# Nanobody design against a sigma factor 70 region 4 protein

The target was the RNA polymerase sigma factor 70 region 4 type 2 domain-containing protein from the Terrabacteria group.

Target sequence: MGSMDSLYAPPGHLTTAQVAQVLGTSPGAVRNLVYRGRLTRSGGTERRPWFAARDVAALDLDRRTRQSA

Starting nanobody, numbered sequentially: EVQLVESGGGLVQAGDSLRLSCTASGRTENIGGMAWFRQAPGKEREFVSVIRWSSGRTDYADSVRGRFSISADSAKNTVYLQMNSLKPEDTAVYYCAVNEVIIDRVTGSVSKKIHWGQGTQVTVSS

The two are predicted to dock like this:
């Protein structure tokens, strides 16, 4: 029986897939943002990182959309 | 709900400086940064500057880079825009904005909502 808790982040946090949805991009592009220091983990593990929803919202607010273009 | 209040606009001469403020109140726990936008008569609203709390990272539109500076007092949920070397083309209504990410706890779906202030007029005469 697989663990359903591995599919979701704690309250106030997002998984990589959810971050991709917010930013309108792919999970691979999200990983690249993390690698470049544009986005920082708030928790989880390297294999299953979590990101603070408010930090992702602030990143998305940047109208310079170079990461999606 | 979150409310945003801008202040500090006014009428100045070319070459002058102004400092704008934006204070967020209400449900602010989901705010991770703030941005300034501006809209001149007959033009689309355009990005000016953004700051993110967690990293302190800032960014600027090319038209204001080197002249405008954004800073924050996150303890007061307040962002400042220092505008130096103002030009007539900087004339606009300046808006602050925050982005909120909303997570549906049942489905895990995410959506976003941008909250706007009412704006503050900046007029730069030559």
């Amino acid at each position: 029986m697989g663990s359903m808790d591995s599919l979701y982040a704690p309250p106030g946090h997002l998984t990589t897939a959810q971050v991709a949805q917010v930013l309108g991009t792919s999970p691979g592009a999200v990983r690249n943002l993390v690698y470049r220091g544009r986005l920082t983990r708030s928790g989880g593990t390297e294999r299953r990182p979590w990101f603070a929803a408010r930090d992702v919202a602030a990143l998305d607010l940047d109208r310079r959309t170079r990461q999606s273009a | 709900e979150v409310q945003l209040v801008e202040s500090g606009g006014g009428l100045v001469q070319a070459g002058d400086s102004l400092r704008l403020s934006c204070t967020a109140s209400g449900r602010t726990e989901n705010i991770g940064g703030m941005a300034w936008f501006r809209q001149a008569p007959g033009k689309e609203r355009e990005f000016v500057s953004v700051i993110r709390w967690s990293s302190g990272r800032t960014d600027y539109a090319d038209s204001v880079r080197g002249r405008f500076s954004i800073s924050a007092d996150s303890a007061k949920n307040t962002v400042y825009l220092q505008m130096n070397s103002l030009k007539p083309e900087d004339t606009a209504v300046y808006y602050c904005a925050v982005n909120e990410v909303i997570i549906d706890r049942v489905t895990g779906s995410v959506s976003k909502k941008i909250h706007w202030g009412q704006g503050t007029q900046v007029t730069v005469s030559s």

All structures and changes in binding described here came from computation, not from experiment.

## CDR3 and the flanking CDR1 and CDR2

Round 1 combined D59->G, N99->S and V110->Y, giving a design expected to be a weaker binder. In CDR2, G59 gave up a salt bridge to target R64. In CDR3, S99 lost the hydrogen bond to the backbone of target A57. Y110 reached target L14, but the binder's I103 lost its hold there.

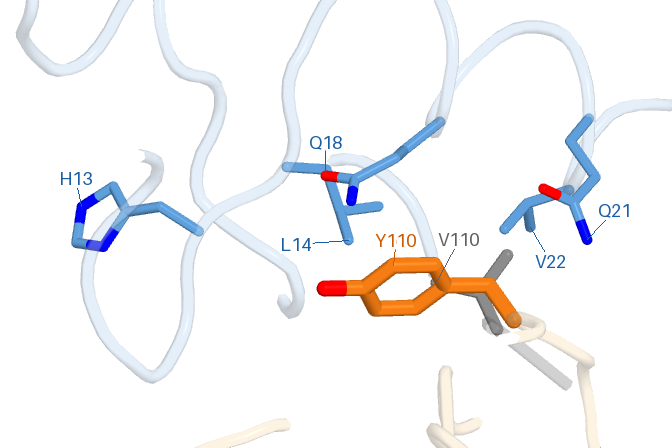
V110->Y near target L14, Q18, Q21 and V22, with the old side chain gray, the new one orange and target residues blue. Dashes in these pictures mark polar contacts in a single prediction; only those that persist from model to model count as bonds in the text.

In round 2, I103->L and K112->Y were predicted to destabilize the complex severely. L103 no longer rested on target L14. Y112 hydrogen-bonded to target R64, but lacked the lysine's salt bridge to target D60 and its bond to the backbone of target V22.

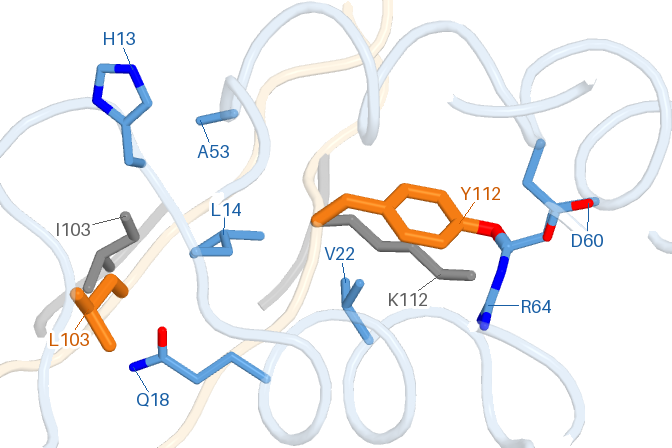
K112->Y and I103->L with target L14, V22, D60 and R64.

Round 3 made the single CDR3 swap R105->Y, which was predicted to be helpful. The arginine had no lasting contact, whereas the tyrosine lay against target P11 and hydrogen-bonded to the backbone of target G12. Aromatic rings sit well on proline, which may explain the gain. Y105 was carried forward.

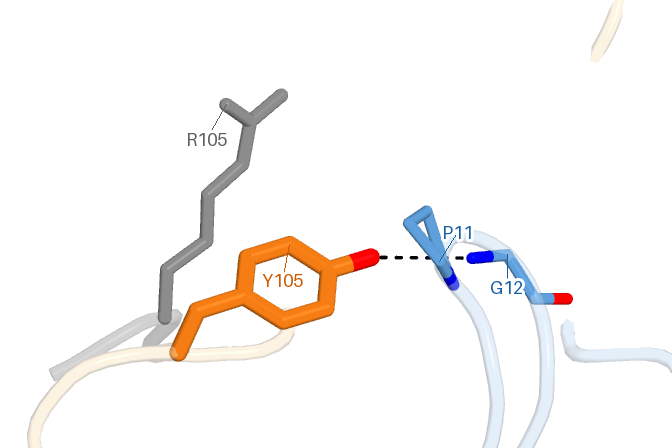
R105->Y with target P11 and G12.

Round 4 paired G32->D in CDR1 with R52->Y in CDR2, and the result was expected to be a much weaker binder. D32 touched target R54 but put a negative charge near target D55, which lost its hydrogen bond to binder S54. Y52 traded contacts with target R38 and L59 for hydrogen bonds to target A58 and D62.

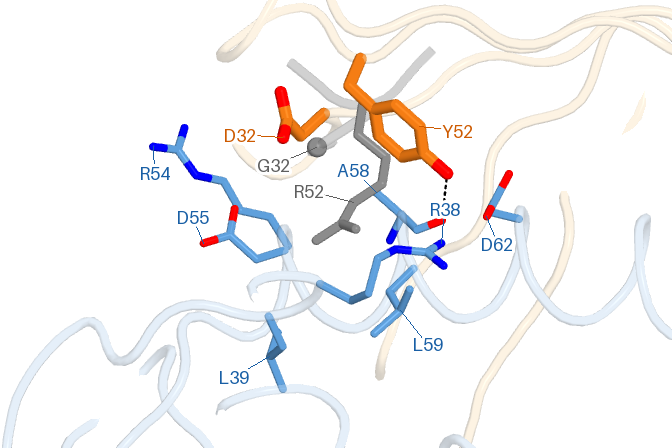
R52->Y and G32->D with target R38, R54, D55, A58, L59 and D62.

G33->L and G108->L, in round 5, were predicted to be very harmful. G33 had grazed target A58, and the backbone of G108 had bonded to target Q18. The variant could not be docked reliably, so its contacts were unknown. Either glycine may have occupied a tight spot or allowed a necessary bend.

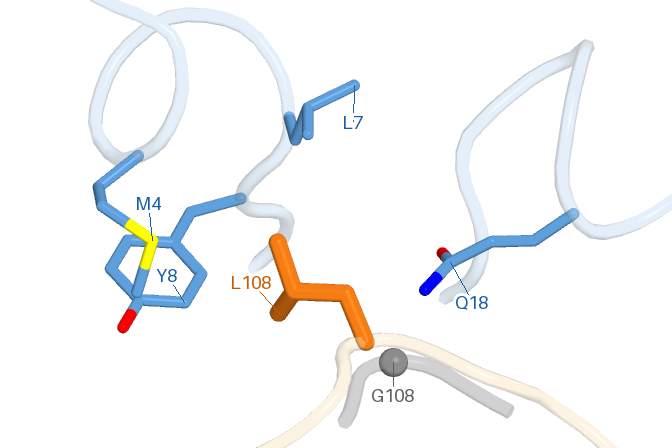
G108->L with target M4, L7, Y8 and Q18.

Round 6 tried I103->R with G108->M, a pair predicted to destabilize the complex greatly. R103 stayed on target L14 and bonded to the backbone of target A9, P10 and H13, while M108 reached target M4. However, the bonds from binder 108 to target Q18 and from binder Y105 to target G12 disappeared, suggesting a displaced loop.

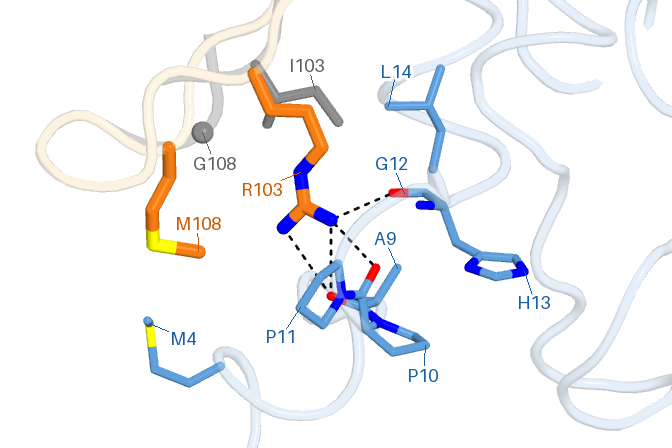
I103->R and G108->M with target M4 and the stretch from A9 to L14.

In round 7, N99->L alone yielded what was expected to be a weaker binder. Leucine lay against target A57, D60, L61 and R64, but could not make the asparagine's hydrogen bonds to A57 and D60. Binder K112 also packed less against D60. In this setting, the added packing apparently did not cover those losses.

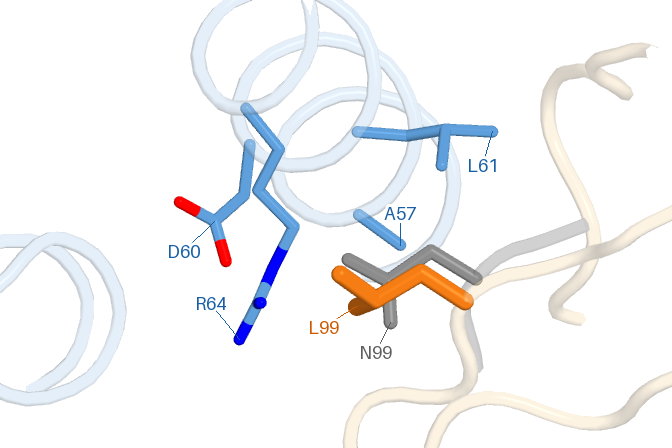
N99->L with target A57, D60, L61 and R64.

Round 8 introduced I31->W and M34->W in CDR1, which were predicted to be harmful. Like the residues they replaced, the tryptophans only brushed the target, around R54 and L61. Meanwhile, binder R52 gained a salt bridge to target D62 but left target R38 and L59, and binder V50 left D62.

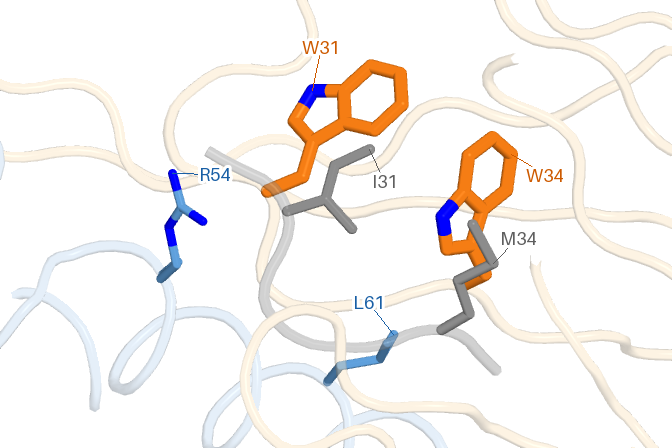
I31->W and M34->W with target R54 and L61.

With V110->I and K112->S, the round 9 design was expected to be a far weaker binder. I110 kept the valine's contacts and added target L14. S112 hydrogen-bonded to target D60 and R64, but the salt bridge was gone, as in round 2. Lost charge pairing was a plausible cause, although CDR2 contacts also slipped.

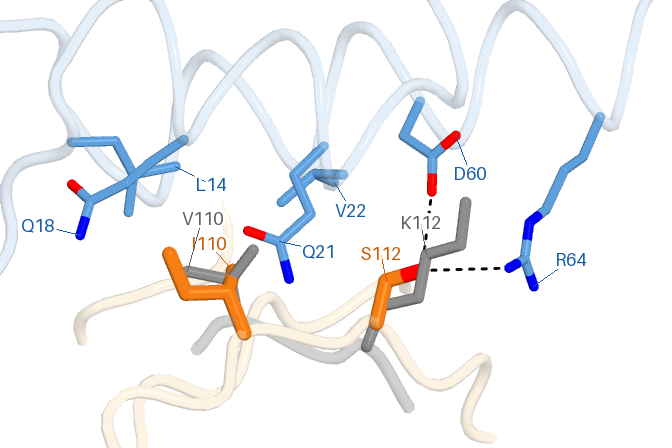
V110->I and K112->S with target L14, Q18, Q21, V22, D60 and R64.

The round 10 swaps, G108->Q and V110->T, were predicted to be harmless but no real help. Q108 preserved the backbone bond to target Q18 and touched target Y8. T110, shaped much like valine, stayed on target Q18 and V22 and hydrogen-bonded to target Q21. Neither swap was kept.

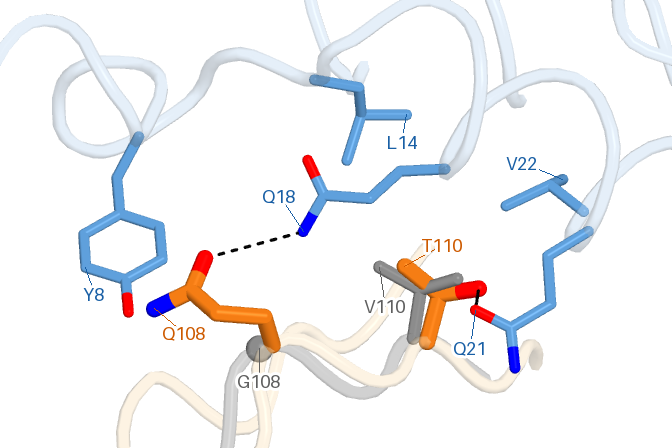
V110->T and G108->Q with target Y8, Q18, Q21 and V22.

## CDR2 and the target helix around D62

Round 11 tested V50->I, which was predicted to leave the stability of the complex about unchanged. The longer side chain added target L61 to the existing contact with target D62, without evident benefit. The best design so far retained valine.

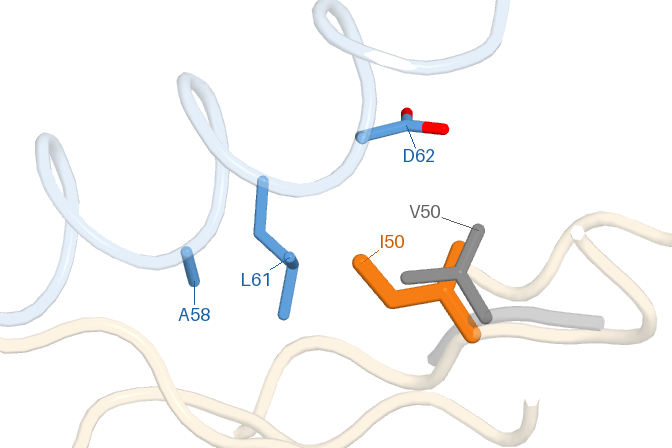
V50->I with target A58, L61 and D62.

V50->E, in round 12, was predicted to destabilize the complex. Glutamate still touched target D62, but this brought two negative charges together. Repulsion probably explained why it fared worse than valine or isoleucine.

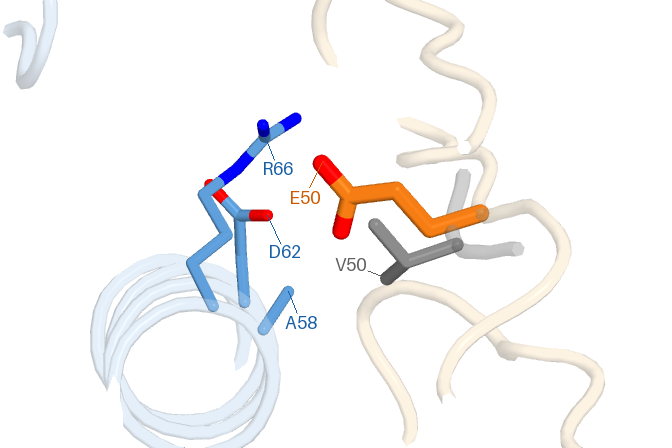
V50->E with target A58, D62 and R66.

Round 13 combined R52->F with V106->S in CDR3, producing a design expected to be a stronger binder. F52 lost the arginine's bond to the backbone of target R38 but stayed on target A58 and L59, a nonpolar patch suited to its ring. Position 106 had no consistent contact before or after, so F52 was the likelier contributor, though it was not tested alone. Both swaps were carried forward.

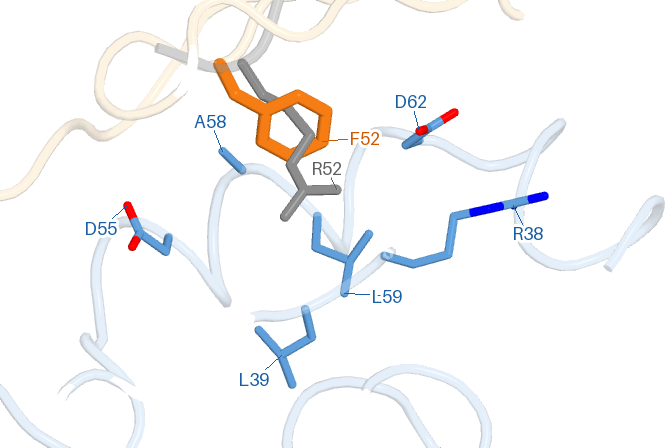
R52->F with target R38, A58, L59 and D62.

In round 14, V50->T, D59->H and I103->T were together predicted to be highly harmful. T50 remained on target D62, and H59 replaced a repulsion from D62 with hydrogen bonds to it and to target R66. In CDR3, however, T103 hardly reached target L14, and binder V101 left target A53. Those nonpolar losses may have outweighed the new bonds.

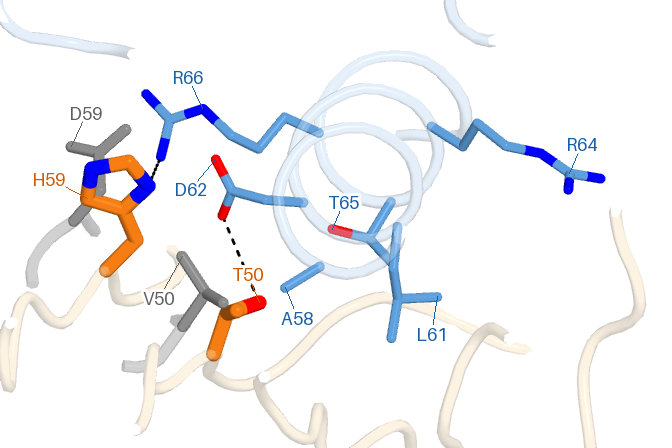
D59->H and V50->T with target L61, D62, R64, T65 and R66.

## The CDR3 base and the target helix around L61

Round 15 brought together N99->L, S111->G and I114->L, which were predicted to stabilize the complex. L99 again traded hydrogen bonds for packing on target A57, D60, L61 and R64. G111 newly skimmed target V22, and L114 left target L61. The binder shifted, bringing its N30, F47 and V50 onto target A53, S68 and L61, respectively. Given round 7, leucine's value probably depended on the accompanying swaps or those from round 13. All three were carried forward.

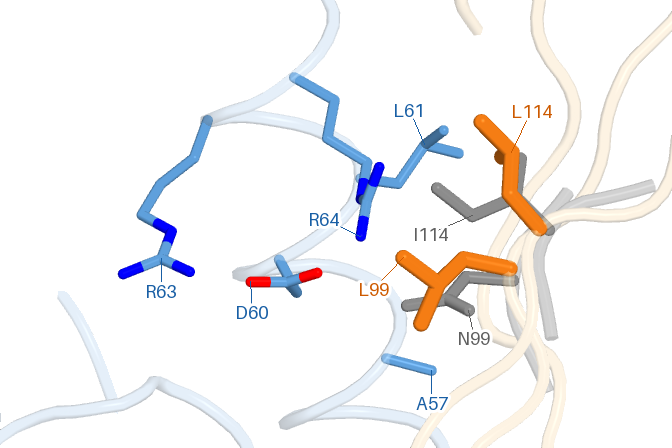
N99->L and I114->L with target A57, D60, L61 and R64.

Round 16 applied L99->I, I103->V and G108->H, and the outcome was expected to be a much weaker binder. The original residues had held the target's L61 helix, L14 and Q18, respectively. No trustworthy binding arrangement emerged, so contacts could not show which swap mattered.

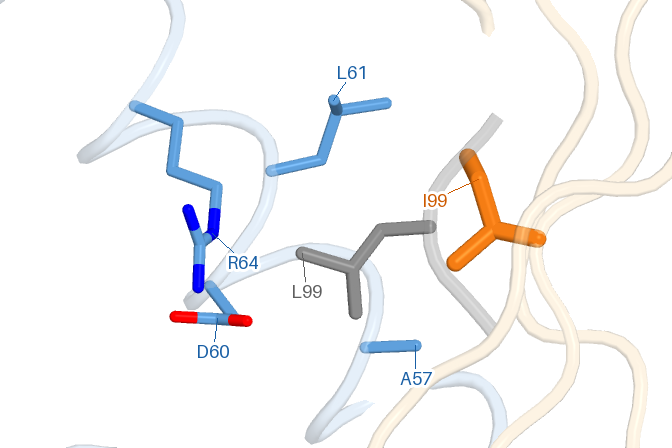
L99->I with target A57, D60, L61 and R64.

R57->E, L99->N and S109->H, in round 17, were predicted to be harmful. In CDR2, E57 lost the arginine's salt bridge to target D62. N99 recovered its hydrogen bonds to target A57 and D60, while H109, like the serine, only brushed target Q21. The binder shifted again, losing the N30, F47 and V50 contacts gained in round 15.

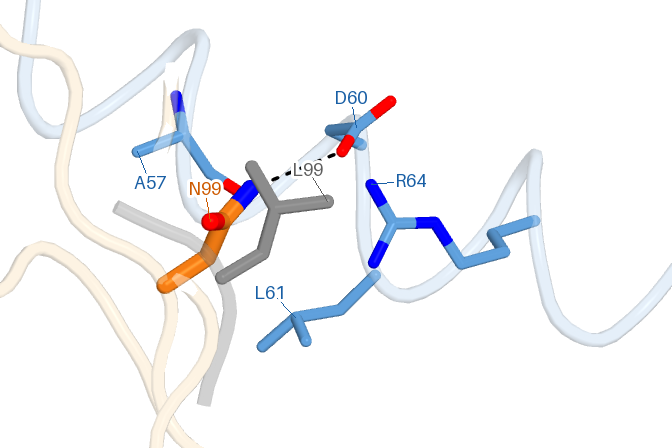
L99->N with target A57, D60, L61 and R64.

## The interface as a whole

The best design overall came from round 15 and carried R52->F, N99->L, R105->Y, V106->S, S111->G and I114->L. Its interface was modelled with confidence, and it was expected to be a far stronger binder than the starting nanobody.

Final sequence: EVQLVESGGGLVQAGDSLRLSCTASGRTENIGGMAWFRQAPGKEREFVSVIFWSSGRTDYADSVRGRFSISADSAKNTVYLQMNSLKPEDTAVYYCAVLEVIIDYSTGSVGKKLHWGQGTQVTVSS

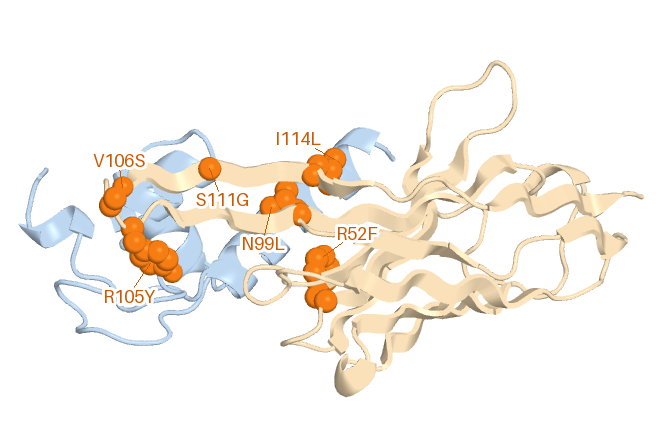
The final complex, with the target pale blue, the binder pale orange and side chains that differ from the start as orange spheres.

The predictions favored nonpolar coverage of the target helix from A53 to T65, supplied by binder V50, F52, L99 and V101. Position 50 accepted valine or isoleucine, while leucine at 99 was favored only alongside other swaps. Positive side chains paired with the helix's acids: binder K112 with target D60, and binder R57 with target D62.

Along the rest of CDR3, the predictions favored tyrosine at 105 against target P11 and G12, isoleucine at 103 on target L14, a backbone bond from 108 to target Q18, and a compact valine or threonine at 110 beside target Q21 and V22.

They argued against an acid at binder 50, next to target D62. Every variant that replaced I103 or K112, or enlarged CDR1 residues, also fared worse, though those swaps always came in combinations. Extra hydrogen bonds did not make up for the loss of established contacts in these variants.